Fitting a minibinder to a Toprim domain

A phenylalanine sits at the start of a short helix in this target, a Toprim domain-containing protein from the DPANN group of archaea. Around it lie a proline, a tyrosine and a leucine, bordered by histidines and charged side chains. An 81-residue minibinder was fitted to this patch through a series of substitutions, each trial being made on the best design so far, the incumbent. All structures and effects here came from computation, and none was checked by experiment.

The target sequence: MIQKIQLTYTEKVNKINKIQDWLEQLKESEKLILVEGKKDKQTLENLGITKIITLNKPFYKIIEEISLNHKEIIILTDLDKEGKHLYSRLKHGLQRNGVKIDTKFREFLFKETKASTIEGLKNNFSK

The starting binder: PPPPSGTPPSFLRRLSRIRRFFRRRPRRLNARGLAAETEAALAALDRIFREVLANEVEGADEVFDEIDEIEDEIVRARRAR

The two are predicted to dock like this:
Amino acid sequence: MIQKIQLTYTEKVNKINKIQDWLEQLKESEKLILVEGKKDKQTLENLGITKIITLNKPFYKIIEEISLNHKEIIILTDLDKEGKHLYSRLKHGLQRNGVKIDTKFREFLFKETKASTIEGLKNNFSK
Amino acid sequence: PPPPSGTPPSFLRRLSRIRRFFRRRPRRLNARGLAAETEAALAALDRIFREVLANEVEGADEVFDEIDEIEDEIVRARRAR
Repeated sequence: MIQKIQLTYTEKVNKINKIQDWLEQLKESEKLILVEGKKDKQTLENLGITKIITLNKPFYKIIEEISLNHKEIIILTDLDKEGKHLYSRLKHGLQRNGVKIDTKFREFLFKETKASTIEGLKNNFSK
Repeated sequence: PPPPSGTPPSFLRRLSRIRRFFRRRPRRLNARGLAAETEAALAALDRIFREVLANEVEGADEVFDEIDEIEDEIVRARRAR
């Protein structure tokens, strides 16, 4: 039996619901979110998220500050090659200091979106 | 002869110098002097990391790994003081 037309419509509705659920879970987590730059921070703030910092200091200082004040954070650097290296460096340094990295929010973006930047998420929410 | 600038071997030589300098720092430094030497080493690692990213250096996985290893050594030494 052919269900492809139903699955395509259902896939669009499910994707919208998944992205909305992701955003609500991110807000409800109340975890610190580390993003790459000011545009990424503004994008998340416009979506109602408030606990956000950027890479506006040397990495060792950011890692030290987070390690003193937080036991678990979310890292949402860009999904491109540079953002993956930033993620790896920050995750390594934070984990060395006993900070847990909640990886599921970033993994969702790789799996469910085509955005390469956090700023690009605006298009996923309006469509 | 030294490796050409901007290549992974060139970055590894710079990292080796940072590691050697940190390992040989005077043990008689007071707490402020030791903190200053530690911050200088960490800042130097940061600078190299940013240069590798900014120049889009290919085949740099070993450089990134070495940065992490040196930083781990510095942090471990700070804790053991």

In the starting model, the binder's second helix ran across that phenylalanine, F59. Binder E39 and L42 lay against target Y60, binder D46 hydrogen-bonded to the backbone of F59, and binder F49, R50 and L53 covered the surface formed by target F59, H85, L86 and R89. The third helix was more polar, with binder E71, D72 and R78 forming salt bridges to target R89, R96 and E64, respectively.

The first trial, E39→K + L42→F, was expected to reduce affinity sharply. Both new side chains still rested on target Y60, but elsewhere binder D46, I67 and D72 lost close contact with target P58, R89 and H92, respectively. A lysine near target K61 may have been unfavorable, or the larger ring may have nudged the helix. Because the substitutions came together, neither could be singled out.

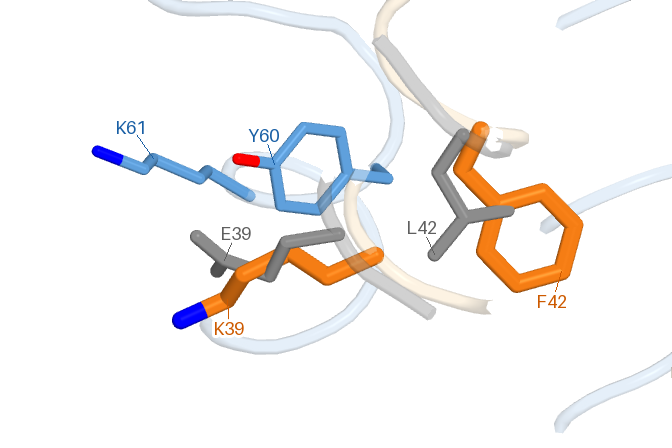
E39→K + L42→F near target Y60 and K61, with old side chains in gray, new ones in orange and target residues in blue. The close-ups each come from a single predicted structure, whose polar contacts are dashed; only those that persist from model to model count as bonds in the text.

L42→Y + D68→F was also expected to reduce affinity greatly. Binder L42 had touched target Y60 and binder D68 had touched target H92. With aromatic rings at both positions, the binder could no longer be placed reliably, leaving no new contacts to interpret.

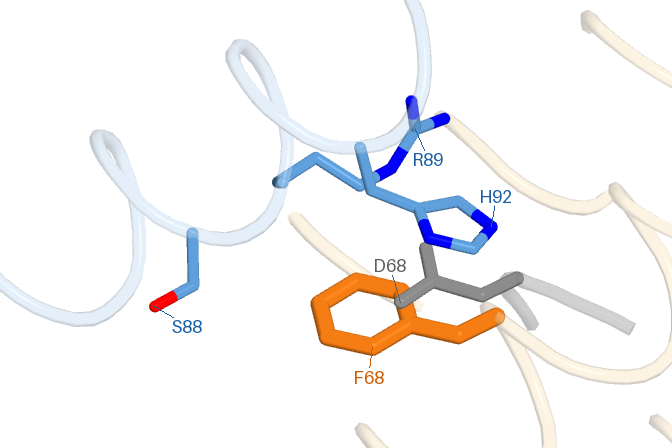
D68→F beside target S88, R89 and H92.

For D68→F + V75→L, a large drop in affinity was again predicted. Binder V75 had lain against target R96, and this variant had no dependable binding geometry either. The substitution shared with the previous trial made phenylalanine at 68 a suspect, perhaps too bulky beside target H92, though it was never tested alone.

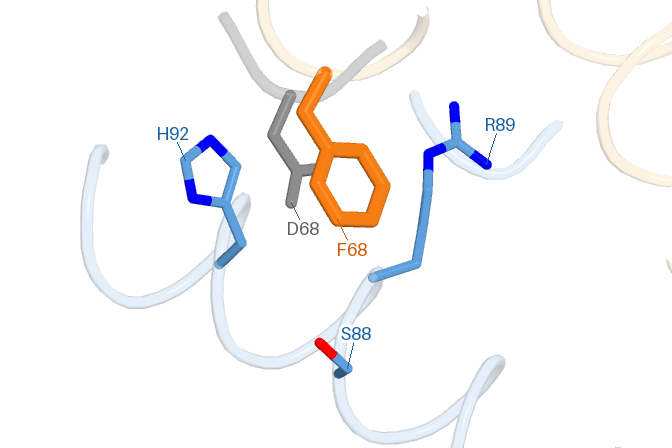
D68→F with target S88, R89 and H92 drawn around it.

R50→W + V75→L was expected to enhance affinity, and it became the incumbent. Binder R50 had touched only target F59, whereas W50 reached both F59 and L86. A broad indole ring plausibly covered this hydrophobic patch better than a charged arginine did. Meanwhile, binder L75 only grazed target R96, binder I67 loosened from target R89, and binder R79 lost its hydrogen bond to the R96 backbone. The contacts pointed to tryptophan as the likelier source of the gain, but no variant isolated it. Both substitutions were carried forward.

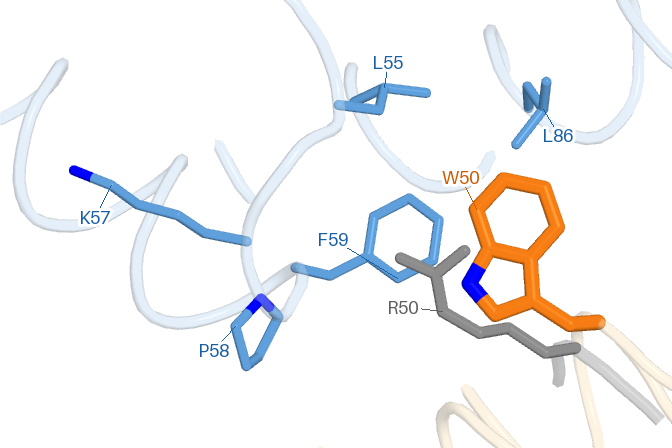
R50→W among target L55, K57, P58, F59 and L86.

Against this new incumbent, E39→F + L42→Y was expected to reduce affinity. Both rings lay on target Y60, but the hydrogen bond that binder E39 had by then formed with that tyrosine was gone. Along the third helix, binder L75 and R79 gained contact with target R96 while binder D72 came away from target H92. As in the first trial, changing the pair facing Y60 disturbed distant contacts, which suggested that these positions helped set how the whole binder sat.

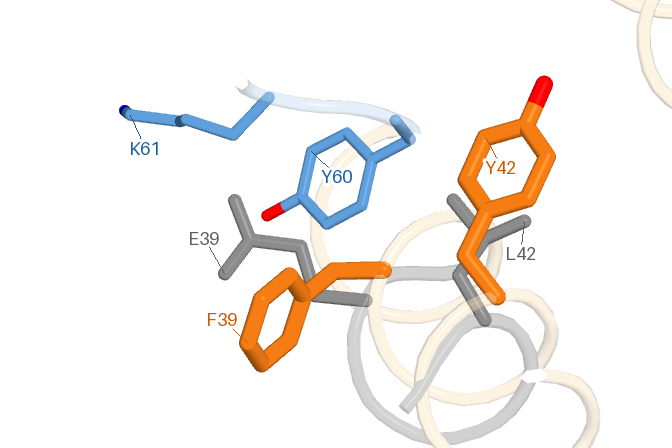
E39→F + L42→Y next to target Y60 and K61.

The single substitution F49→Y was expected to reduce affinity substantially. Tyrosine kept the phenylalanine's contacts with target F59, L86 and R89, and added a hydrogen bond to target H85. However, binder E39 eased off target Y60, binder D68 left target H92, and binder D72 lost its hydrogen bond to that histidine. Accommodating the hydroxyl may have shifted the binder, so that a local gain was paid for across the interface.

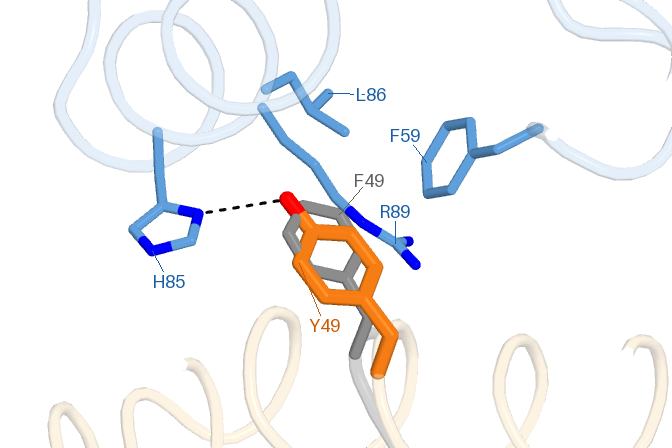
F49→Y surrounded by target F59, H85, L86 and R89.

A steep fall in predicted affinity followed F49→I + D72→G, and no trustworthy complex emerged. Isoleucine replaced the flat ring at 49 with a smaller, branched group. Glycine, which tends to destabilize helices, removed the side chain that had hydrogen-bonded to target H92 and paired with target R96. Either loss could have been responsible.

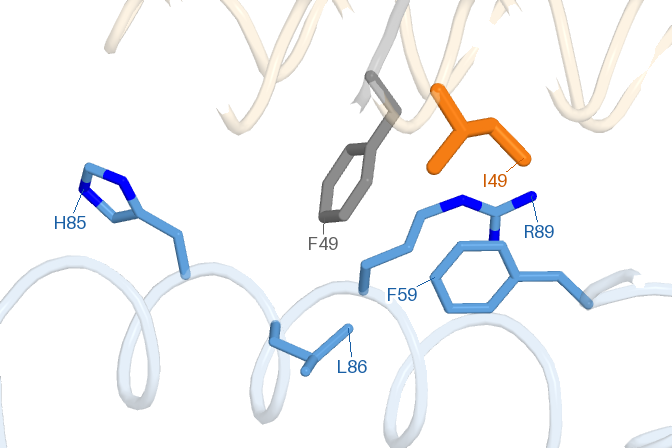
F49→I facing target F59, H85, L86 and R89.

F49→T on its own was expected to reduce affinity severely. The binder's position became uncertain once the ring spanning target F59, L86 and R89 was removed. Threonine was probably too short and too polar to take its place, and this result showed that shrinking that side chain could be enough to unsettle the modelled complex.

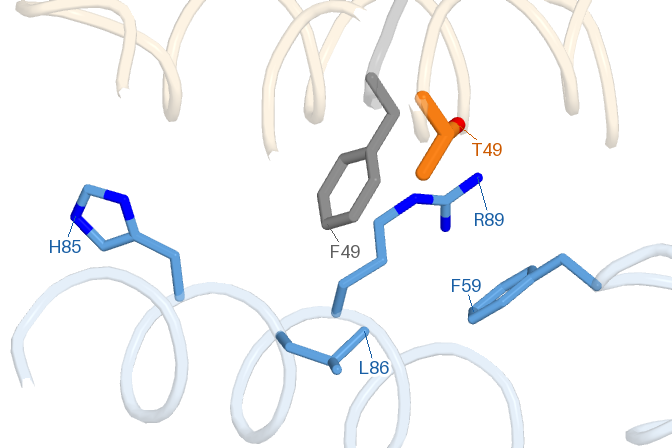
F49→T at the site formed by target F59, H85, L86 and R89.

A41→T was expected to leave affinity essentially unchanged. Neither alanine nor threonine at this position on the binder's second helix made consistent contact with the target, so there was little at the interface to gain or lose. The incumbent kept its alanine.

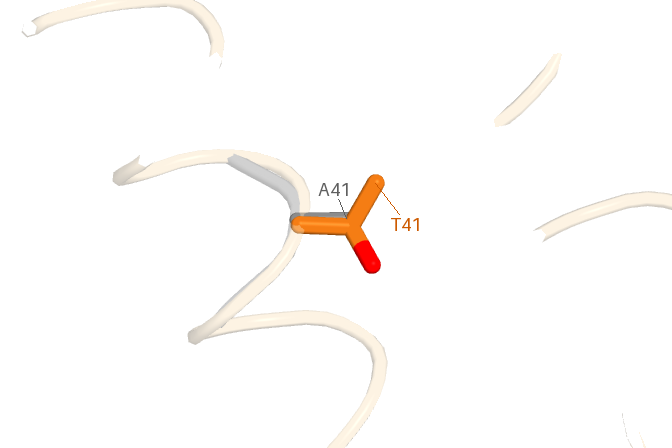
A41→T, with no target residue near enough to be drawn.

With E71→L, the prediction was a large reduction in affinity. In the incumbent, binder E71 formed salt bridges with target R89 and R96, and without it the binder found no convincing placement. Leucine is comfortable in a helix, so the likelier problem was the loss of a negative charge between the arginines.

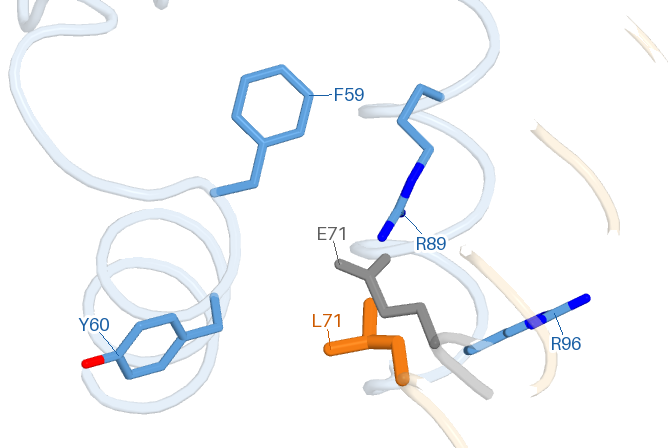
E71→L near target F59, Y60, R89 and R96.

I67→E, too, was expected to reduce affinity by a wide margin. Binder I67 had only brushed target R89, and the variant gave no reliable model of the complex. That faint contact did not explain so large an effect. The isoleucine may have supported the binder's own fold, or a glutamate may have crowded the acidic residues already nearby. Simply putting an acid near an arginine was not enough.

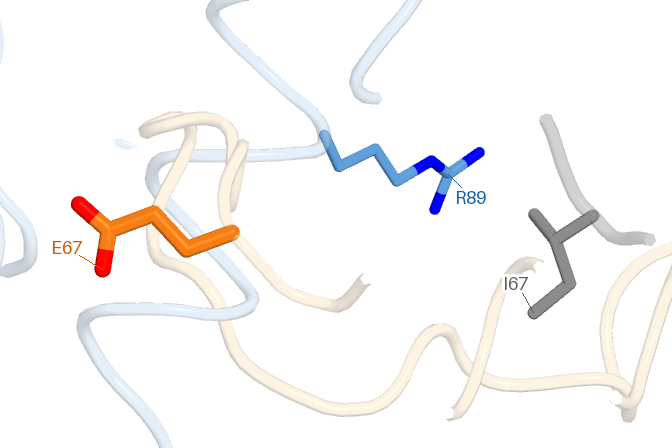
I67→E beside target R89, with the variant laid onto the earlier design's pose.

E71→P was predicted to cost a great deal of affinity, and it left the binding geometry unresolved. Like leucine, proline could not pair with target R89 and R96. It also lacks the backbone NH needed in the middle of a helix. The missing carboxylate was what the two variants at this position had in common.

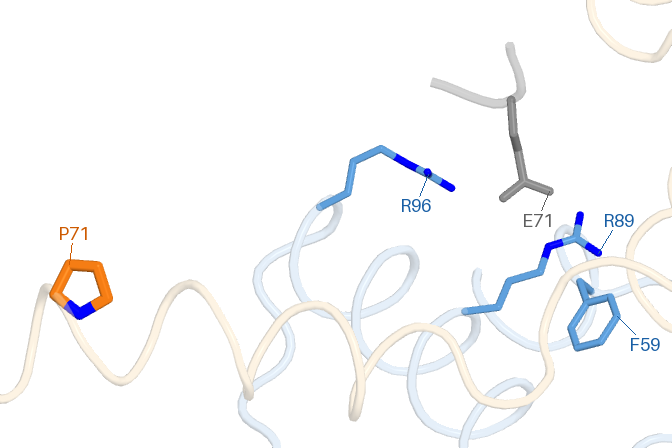
E71→P near target F59, R89 and R96, with the variant laid onto the earlier design's pose.

D46→Y + E56→I was expected to reduce affinity drastically. Binder D46 had hydrogen-bonded to the backbone of target F59 and, in the incumbent, formed a salt bridge with target R89. Binder E56, in a loop, had sat near the like charge of target E82. The variant could not be positioned with any certainty. Any relief from removing that repulsion was probably outweighed by losing the aspartate, a small acid well suited to backbone at the start of a helix, although the two effects were not separated.

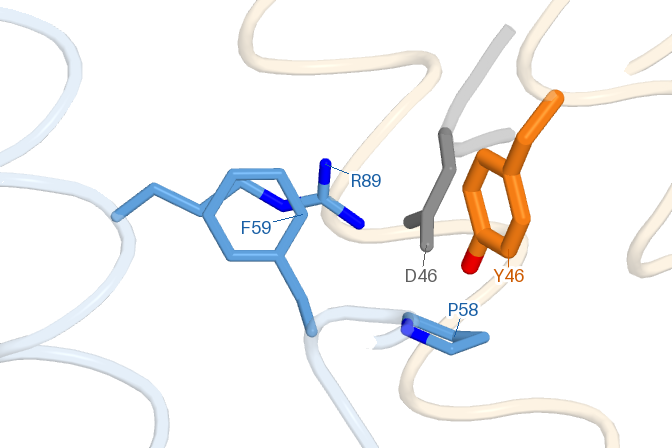
D46→Y near target P58, F59 and R89, with the variant laid onto the earlier design's pose.

Expected affinity fell heavily with F49→D, which produced no credible bound arrangement. Target R89 was close by, but so were the hydrophobic F59 and L86 that the phenylalanine had covered. As with threonine, a short polar side chain seemed unable to substitute for the ring, even with a charge complementary to the arginine.

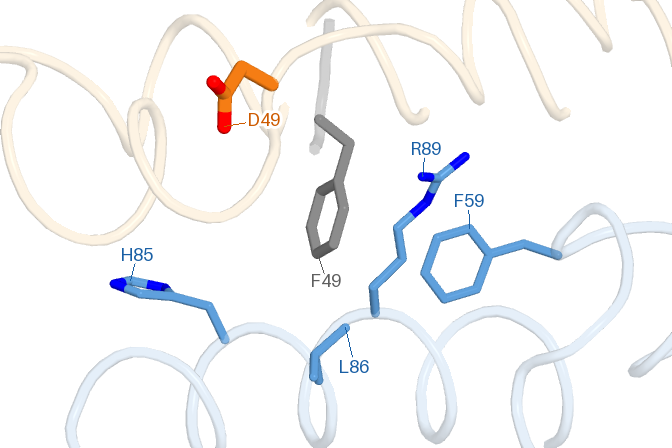
F49→D among target F59, H85, L86 and R89, with the variant laid onto the earlier design's pose.

A43→L was expected to enhance affinity, and it joined W50 and L75 in a new incumbent. The alanine had made no lasting contact, whereas leucine reached the ring of target P58. Binder E39 also gained a salt bridge to target K61. Since this substitution was made alone, the gain belonged to it, most likely because a longer nonpolar side chain extended the interface without displacing existing contacts.

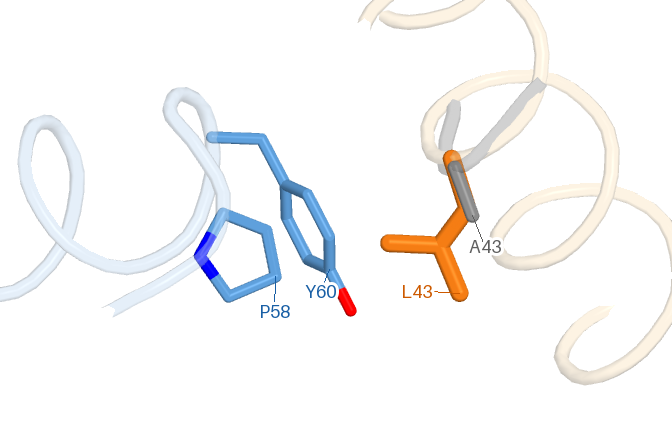
A43→L beside target P58 and Y60.

F49→M + L75→M was expected to reduce affinity. Binder M49 kept contact with target F59, L86 and R89, while M75 lay against target E64, where L75 had only skimmed target R96. Binder I67 and R78 also gained contact with target R89 and Y60, respectively. The contacts alone did not account for the decline. A flexible methionine may have filled the site at 49 less well than a rigid ring, but the change at 75 could also have contributed.

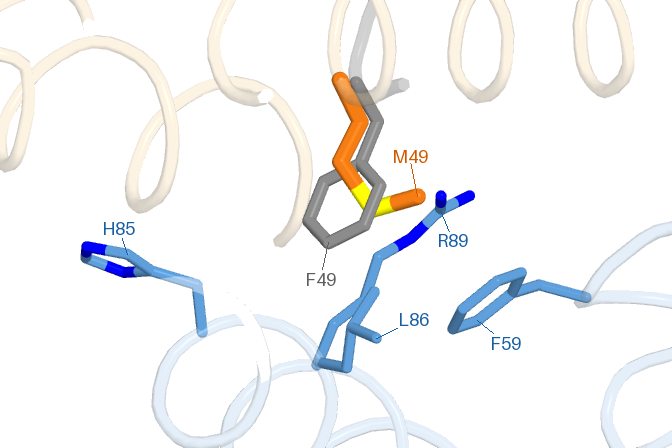
F49→M against target F59, H85, L86 and R89.

The best design overall carried A43→L + R50→W + V75→L. Its interface was modelled with confidence, and it was expected to have higher affinity than the starting binder.

The final sequence: PPPPSGTPPSFLRRLSRIRRFFRRRPRRLNARGLAAETEAALLALDRIFWEVLANEVEGADEVFDEIDEIEDEILRARRAR

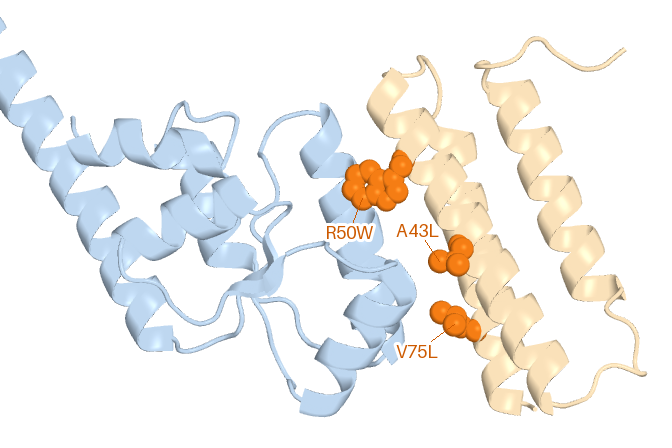
The whole final complex, with the target in pale blue, the binder in pale orange and the side chains that differ from the start as orange spheres.

For this target, the predictions favored a hydrophobic center held in place by well-matched polar contacts. The center was binder F49 over target F59, L86 and R89, where no replacement tried matched phenylalanine. Beside it, the favored design had tryptophan at 50 over target F59 and L86, leucine at 53 by target H85 and L86, and leucine at 43 against target P58. Around these it kept acidic side chains: binder D46 for the target's F59 backbone and R89, E71 between target R89 and R96, D72 for target H92 and R96, and E39 for target Y60 and K61. Of these, E71 had the most direct support, having been changed alone.

The predictions argued against small or polar residues at binder position 49, even an added hydroxyl, against removing the charge at 71, and against glutamate at 67. Variants with new aromatic rings at 39, 42, 46 or 68 also fared poorly, though always with a second substitution present. The modelled gains came with added nonpolar surface around target P58, F59 and L86, while the central phenylalanine and the surrounding salt bridges stayed in place.